# Mutations at the interface of an antibody Fv and a cold shock-like protein

The target is a cold shock-like protein from 16SrX, and the sequence used may represent one domain of it.

Target sequence: MSEKETKHCTEKIKGVCRWFNKDKGFGFLQKLDSDSQDIFFHQTDIKCEGFRSLDEGEEVEFTLVQGEKGPQAIEIVRFTKQSIK

Starting Fv: VH: QVQLVQSGAEVKKPGSSVKVSCKAFGGDFDLFVISWVRQAPGQGLEWMGRIIPIIDKTNYAQKFQGRVTLIADKSTNTAYMELSSLRSEDTAVYYCAGADPFYPGAGFKIWGQGTMVTVSS VL: DIQMTQSPSSLSASVGDRVTITCRASQGIDFNLAWYQQKPEKAPKSLIYAADHKASGVPSRFSGSGSGTDFTLTISSLQPEDFATYYCQQTHSKRLTFGGGTKVEIK

The site combines a strand surface, which carries Arg18, Trp19, Phe26, Phe28, Gln30, Phe40 and Gln66, with loop residues: Lys24, the stretch from Asp35 to Asp38, Glu56, Lys69 and Gly70. Binder residues are marked VH or VL, and unmarked residues belong to the target. Numbering runs sequentially along each chain and follows no antibody scheme.

In the starting model, VH Ile54, VH Ile55 and VH Phe102 cover the aromatic residues, and VH Tyr103 rests against Lys69. VH Arg50, VH Pro104 and the backbone of CDR-L3 hydrogen-bond to Gln37, while VL Lys94 engages Gln30, Asp35 and Ser36.

All structures and outcomes here come from computation, and no affinity has been measured. Each variant is made from, and compared with, the best design so far, called the incumbent.

## CDR-H3 at the aromatic surface

Mutating VH Phe102 to Asn is predicted to be harmful. The phenyl ring packs against Phe26 and Phe40 in the starting design, whereas the variant cannot be placed reliably on the target. A small polar amide is probably a poor cover for these aromatic rings.

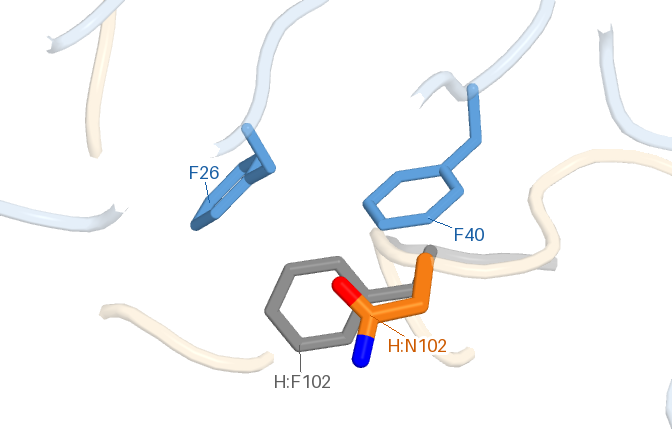
VH Phe102 to Asn beside Phe26 and Phe40, with the old side chain in gray, the new one in orange and target residues in blue. Here and below, any dashes link polar atoms that lie close in one sampled model; some don't hold up in repeat predictions, and the text doesn't count them.

With VH Phe102 to Trp, the modelled interface also deteriorates. The binding arrangement is again uncertain, so no new contacts can be assigned. Aromatic character alone appears insufficient, perhaps because the larger indole does not fit where the phenyl ring meets Phe26 and Phe40.

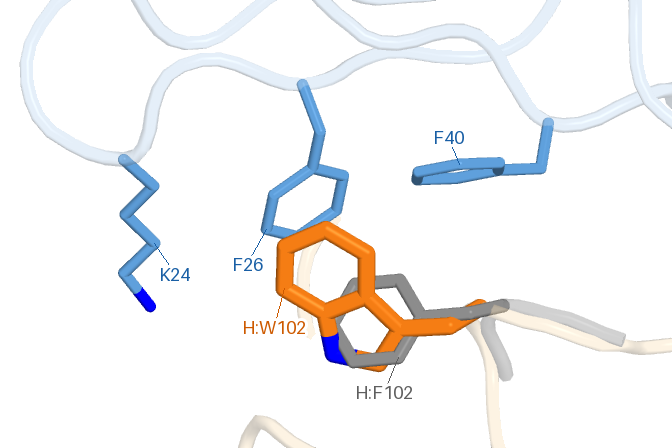
VH Phe102 to Trp, shown with Lys24, Phe26 and Phe40 of the target.

VH Phe102 to Val is another predicted loss, and it too yields no dependable model of the complex. Valine is hydrophobic but short and branched. Taken together, the three substitutions suggest that this position depends on the size and flat shape of phenylalanine as well as its nonpolar surface.

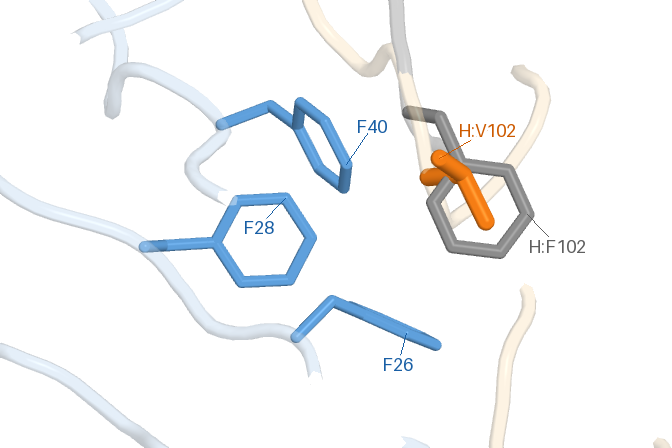
VH Phe102 to Val near the target's Phe26, Phe28 and Phe40.

## CDR-L3 and CDR-H3 around Gln37 and Lys69

The modelled interface deteriorates with VL Leu96 to Gln. This CDR-L3 leucine only grazes Gln37, yet its replacement leaves the docking uncertain. So light a contact does not explain the result, although the position often lies between VH and VL, where a polar group could disturb loop packing.

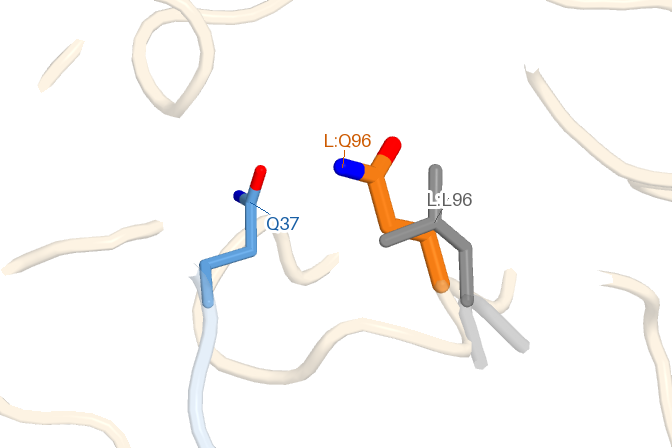
VL Leu96 to Gln, with target Gln37.

VH Tyr103 to Gly is predicted to be harmful. The tyrosine lies against Lys69, and without it the Fv has no well-defined position on the target. Glycine removes a ring suited to packing along a lysine side chain and may also loosen CDR-H3.

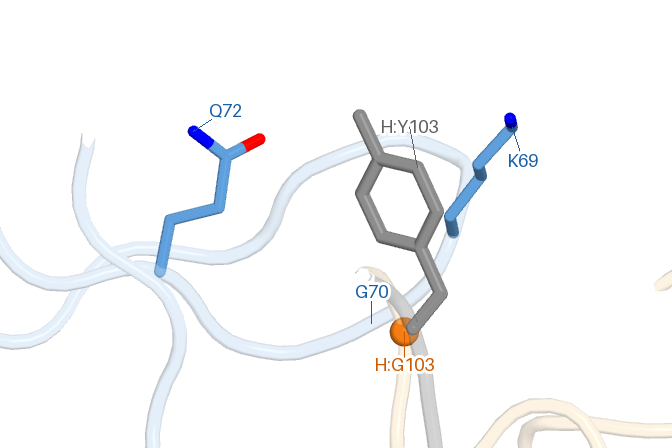
VH Tyr103 to Gly alongside target Lys69, Gly70 and Gln72.

Changing VH Gly105 to Lys gives a predicted loss. The glycine makes only marginal contact with Gln37, and the variant's placement is too uncertain to interpret. A long, charged side chain may crowd this part of CDR-H3, or the loop may need a backbone conformation that favors glycine.

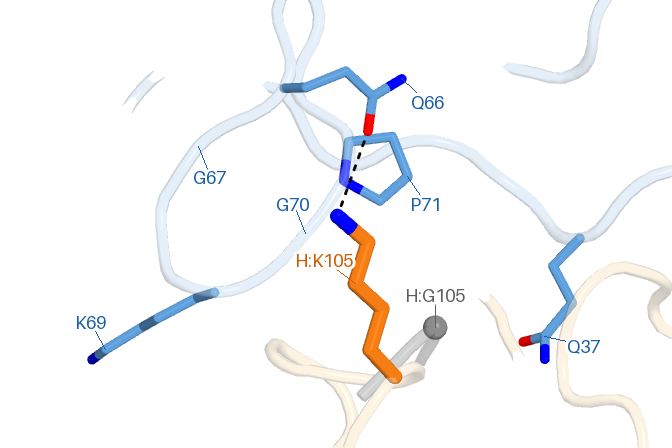
VH Gly105 to Lys, with target residues including Gln37, Gln66 and Lys69.

With VH Ala106 to Val, the modelled interface improves. Both residues merely brush Lys69, so direct contact does not account for the difference. Elsewhere, VL Ser93 gains a backbone hydrogen bond to Gln37, which suggests that the bulkier side chain may help settle the neighboring loops. This variant becomes the incumbent.

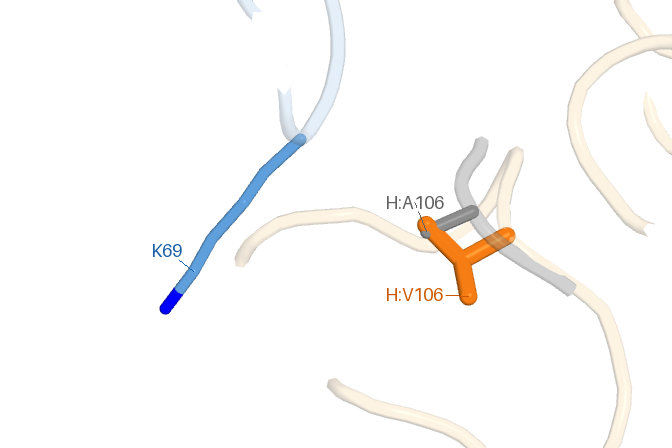
VH Ala106 to Val next to target Lys69.

## CDR-L2

VL Asp52 to Ser is a predicted loss. Neither residue makes a persistent contact with the target, and the changes appear elsewhere. VH Val106 now packs on Lys69, but VH Tyr103 loses its packing on Gly70 and VL Ser93 loses its backbone hydrogen bond to Gln37.

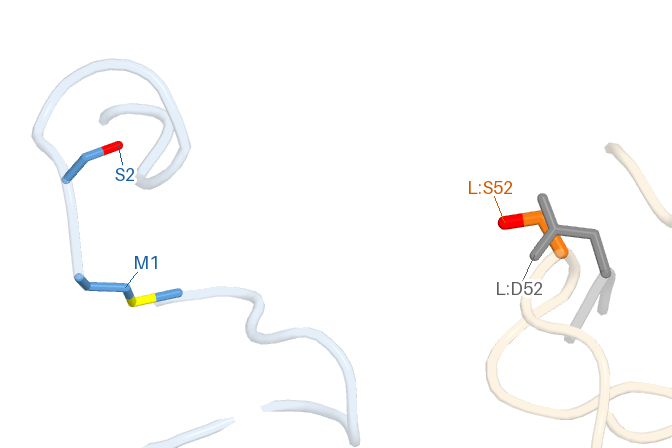
VL Asp52 to Ser, drawn with Met1 and Ser2 of the target.

VL Asp52 to Ile is likewise predicted to be harmful. Isoleucine also finds no lasting partner on the target, and the same contacts shift as with serine. Because a small polar residue and a hydrophobic one behave alike, the aspartate's charge may matter indirectly, though no direct contact establishes this. The incumbent keeps VL Asp52.

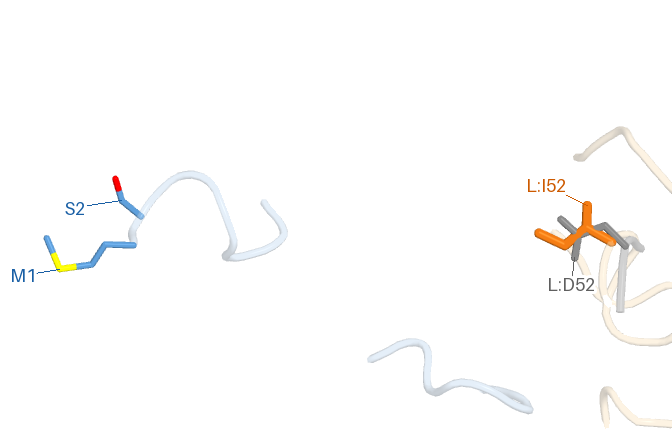
VL Asp52 to Ile, drawn with the same target residues, Met1 and Ser2.

## CDR-H2 and CDR-H3 at Trp19, Phe28 and Lys69

VH Ile55 to Met is predicted to be helpful. Like isoleucine, methionine packs on Trp19 and Phe28 from CDR-H2, but its longer, flexible side chain may fit the rings more closely. Nearby, VH Lys57 comes to pack on Arg18, at the price of bringing like charges together, and VL Lys94 packs on Asp35 more consistently than in the incumbent. The mutation is carried forward with VH Val106.

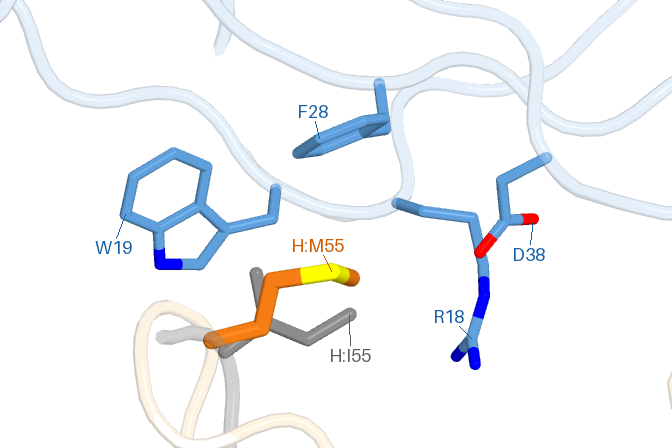
VH Ile55 to Met among target Arg18, Trp19, Phe28 and Asp38.

On this new incumbent, VH Tyr103 to Gly produces a large predicted loss. The tyrosine packs on both Lys69 and Gly70, whereas glycine retains only a faint contact with Lys69. VH Lys57 also moves away from Arg18, and the backbone hydrogen bond from VL Ser93 to Gln37 disappears. The ring therefore seems to help position the Fv across the site, and the mutations acquired so far do not make it dispensable.

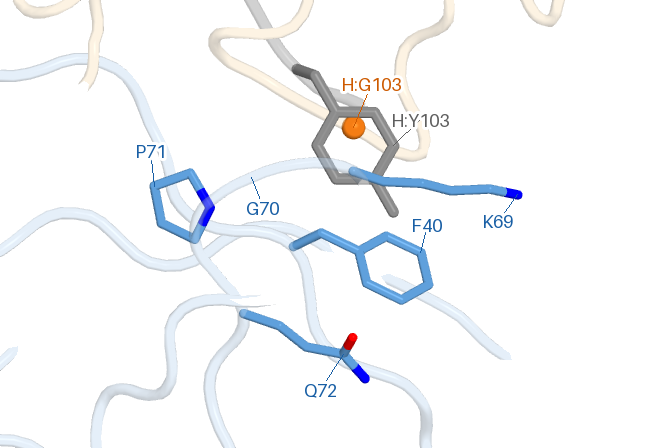
VH Tyr103 to Gly, with target residues including Phe40, Lys69 and Gly70.

The modelled interface deteriorates sharply with VH Met55 to Val. Valine still packs on Trp19 but no longer on Phe28. VH Lys57 loses its contact with Arg18, and VL Lys94 its packing on Asp35. Methionine, isoleucine and valine are all hydrophobic, so their order points to reach and shape: valine appears too short to span both rings.

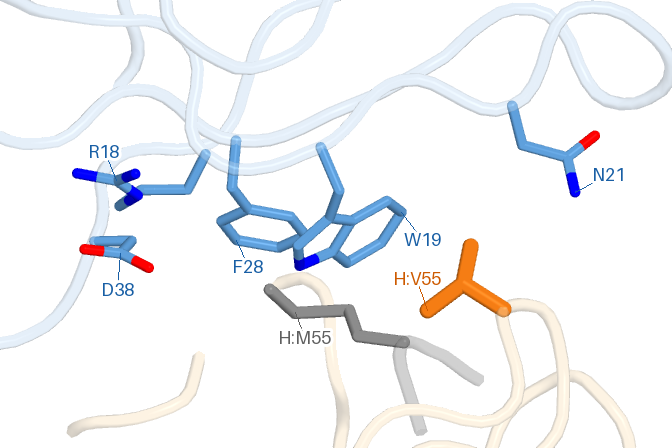
VH Met55 to Val, with target residues including Arg18, Trp19 and Phe28.

## CDR-L3 along the Asp35 loop

VL Arg95 to Tyr is predicted to be harmless, with no clear gain. Tyrosine packs on Asp35, which arginine only skims. VL Ser93 exchanges its hydrogen bond to the Asp35 side chain for one to the backbone, VL Lys94 adds packing on Gln30, and VH Ile54 gains a backbone hydrogen bond to Trp19. More contacts do not make a better interface here, and the incumbent retains arginine.

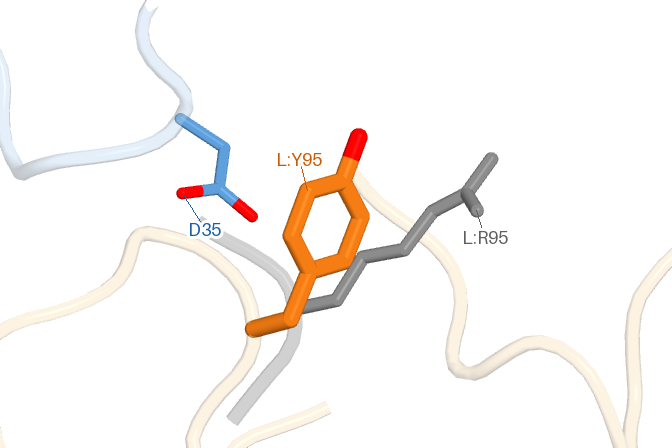
VL Arg95 to Tyr beside target Asp35.

VL Ser93 to Gly is predicted to be strongly harmful. Serine hydrogen-bonds to Asp35 and, through its backbone, to Gln37, while glycine is left in loose contact with Asp35, Ser36 and Gln37. VL Lys94 stops packing on Ser36, and VH Lys57 parts from Arg18. Since the backbone bond disappears along with the hydroxyl, serine probably helps hold CDR-L3 in a shape that matches the target loop.

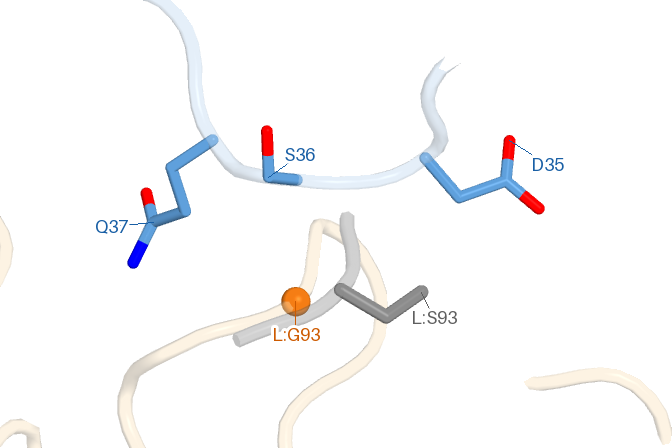
VL Ser93 to Gly facing target Asp35, Ser36 and Gln37.

## CDR contacts at Arg18, Phe28 and Gln37

Replacing VH Lys57 with Leu gives a predicted loss. This CDR-H2 lysine packs on Arg18 and forms a salt bridge with Glu56, whereas leucine makes only glancing contact with Arg18 and Asp38. The salt bridge and packing apparently outweigh any repulsion between the lysine and the arginine.

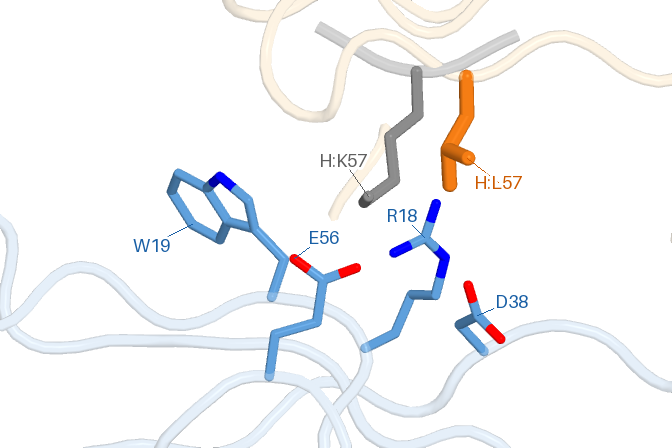
VH Lys57 to Leu, shown with target Arg18, Trp19, Asp38 and Glu56.

VH Pro101 to Val yields a predicted gain. The proline in CDR-H3 scarcely reaches Phe28, but valine packs against it. The branched side chain plausibly extends the nonpolar cover that VH Met55 gives this ring, although releasing the proline's backbone constraint could also contribute. The variant becomes the incumbent.

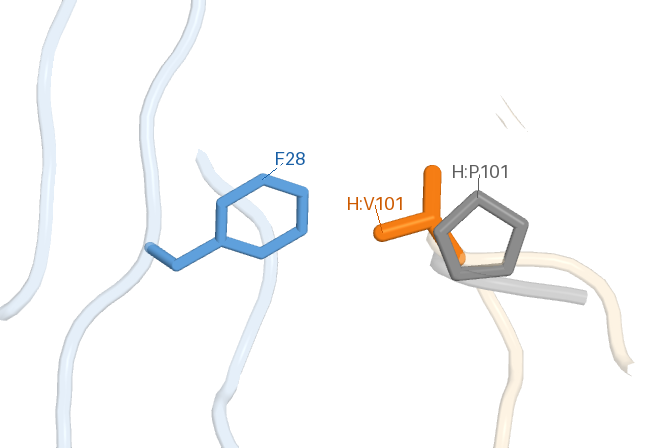
VH Pro101 to Val beside target Phe28.

With VL His92 to Gln, the modelled interface is essentially unchanged. Either residue makes the same backbone-to-backbone hydrogen bond with Gln37, which is consistent with this CDR-L3 position acting mainly through its main chain. Histidine is retained.

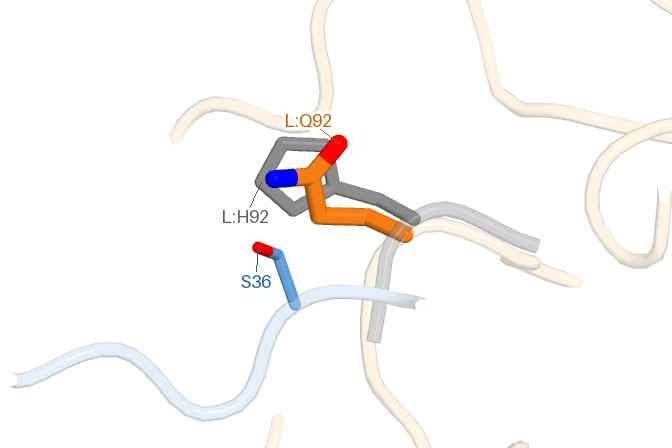
VL His92 to Gln, with target Ser36.

## The final interface

The best design carries VH Ile55 to Met, VH Pro101 to Val and VH Ala106 to Val, with VL unchanged. Its modelled interface is far better than that of the starting Fv and is predicted with confidence.

Final Fv: VH: QVQLVQSGAEVKKPGSSVKVSCKAFGGDFDLFVISWVRQAPGQGLEWMGRIIPIMDKTNYAQKFQGRVTLIADKSTNTAYMELSSLRSEDTAVYYCAGADVFYPGVGFKIWGQGTMVTVSS VL: DIQMTQSPSSLSASVGDRVTITCRASQGIDFNLAWYQQKPEKAPKSLIYAADHKASGVPSRFSGSGSGTDFTLTISSLQPEDFATYYCQQTHSKRLTFGGGTKVEIK

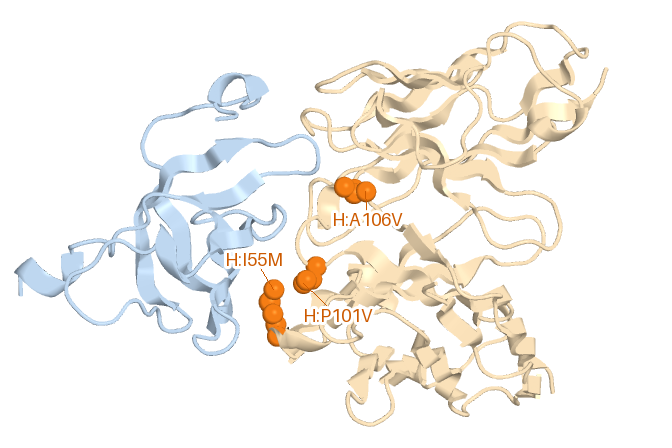
The whole final complex, with the target in pale blue, the binder in pale orange and the side chains that differ from the start as orange spheres.

## What the target asks of a binder

The predictions favor well-fitted nonpolar side chains over Trp19, Phe26, Phe28 and Phe40. Phenylalanine is preferred at VH 102, where a polar, a smaller and a larger residue each do worse. VH 55 is best served by methionine, which spans Trp19 and Phe28, and VH 101 by valine against Phe28. Beside this patch, the models favor the ring of VH Tyr103 on Lys69 and Gly70, and the positive charge of VH Lys57 within reach of Glu56.

The loop from Asp35 to Asp38 calls for polar partners and a matching backbone. VL Ser93 bonds to Asp35 and Gln37, and the main chains of VL Thr91 and VL His92 also bond to Gln37. VL Lys94 runs along this loop, with a hydrogen bond to Gln30 and a salt bridge to Asp38. Its importance, like that of VL Thr91, VH Arg50 and VH Pro104 at Gln37 and of VH Ile54 on Trp19, Lys24 and Phe26, is inferred from modelled contacts alone. VL 92 tolerates glutamine and VL 95 tolerates tyrosine, without predicted benefit.

The predictions argue most strongly against glycine at VH 103 or VL 93 and against shortening VH 55 to valine. They also caution against treating residues with little target contact as free to change: VH Gly105, VL Leu96 and VL Asp52 are each favored over the replacements tried, and valine is favored over alanine at VH 106.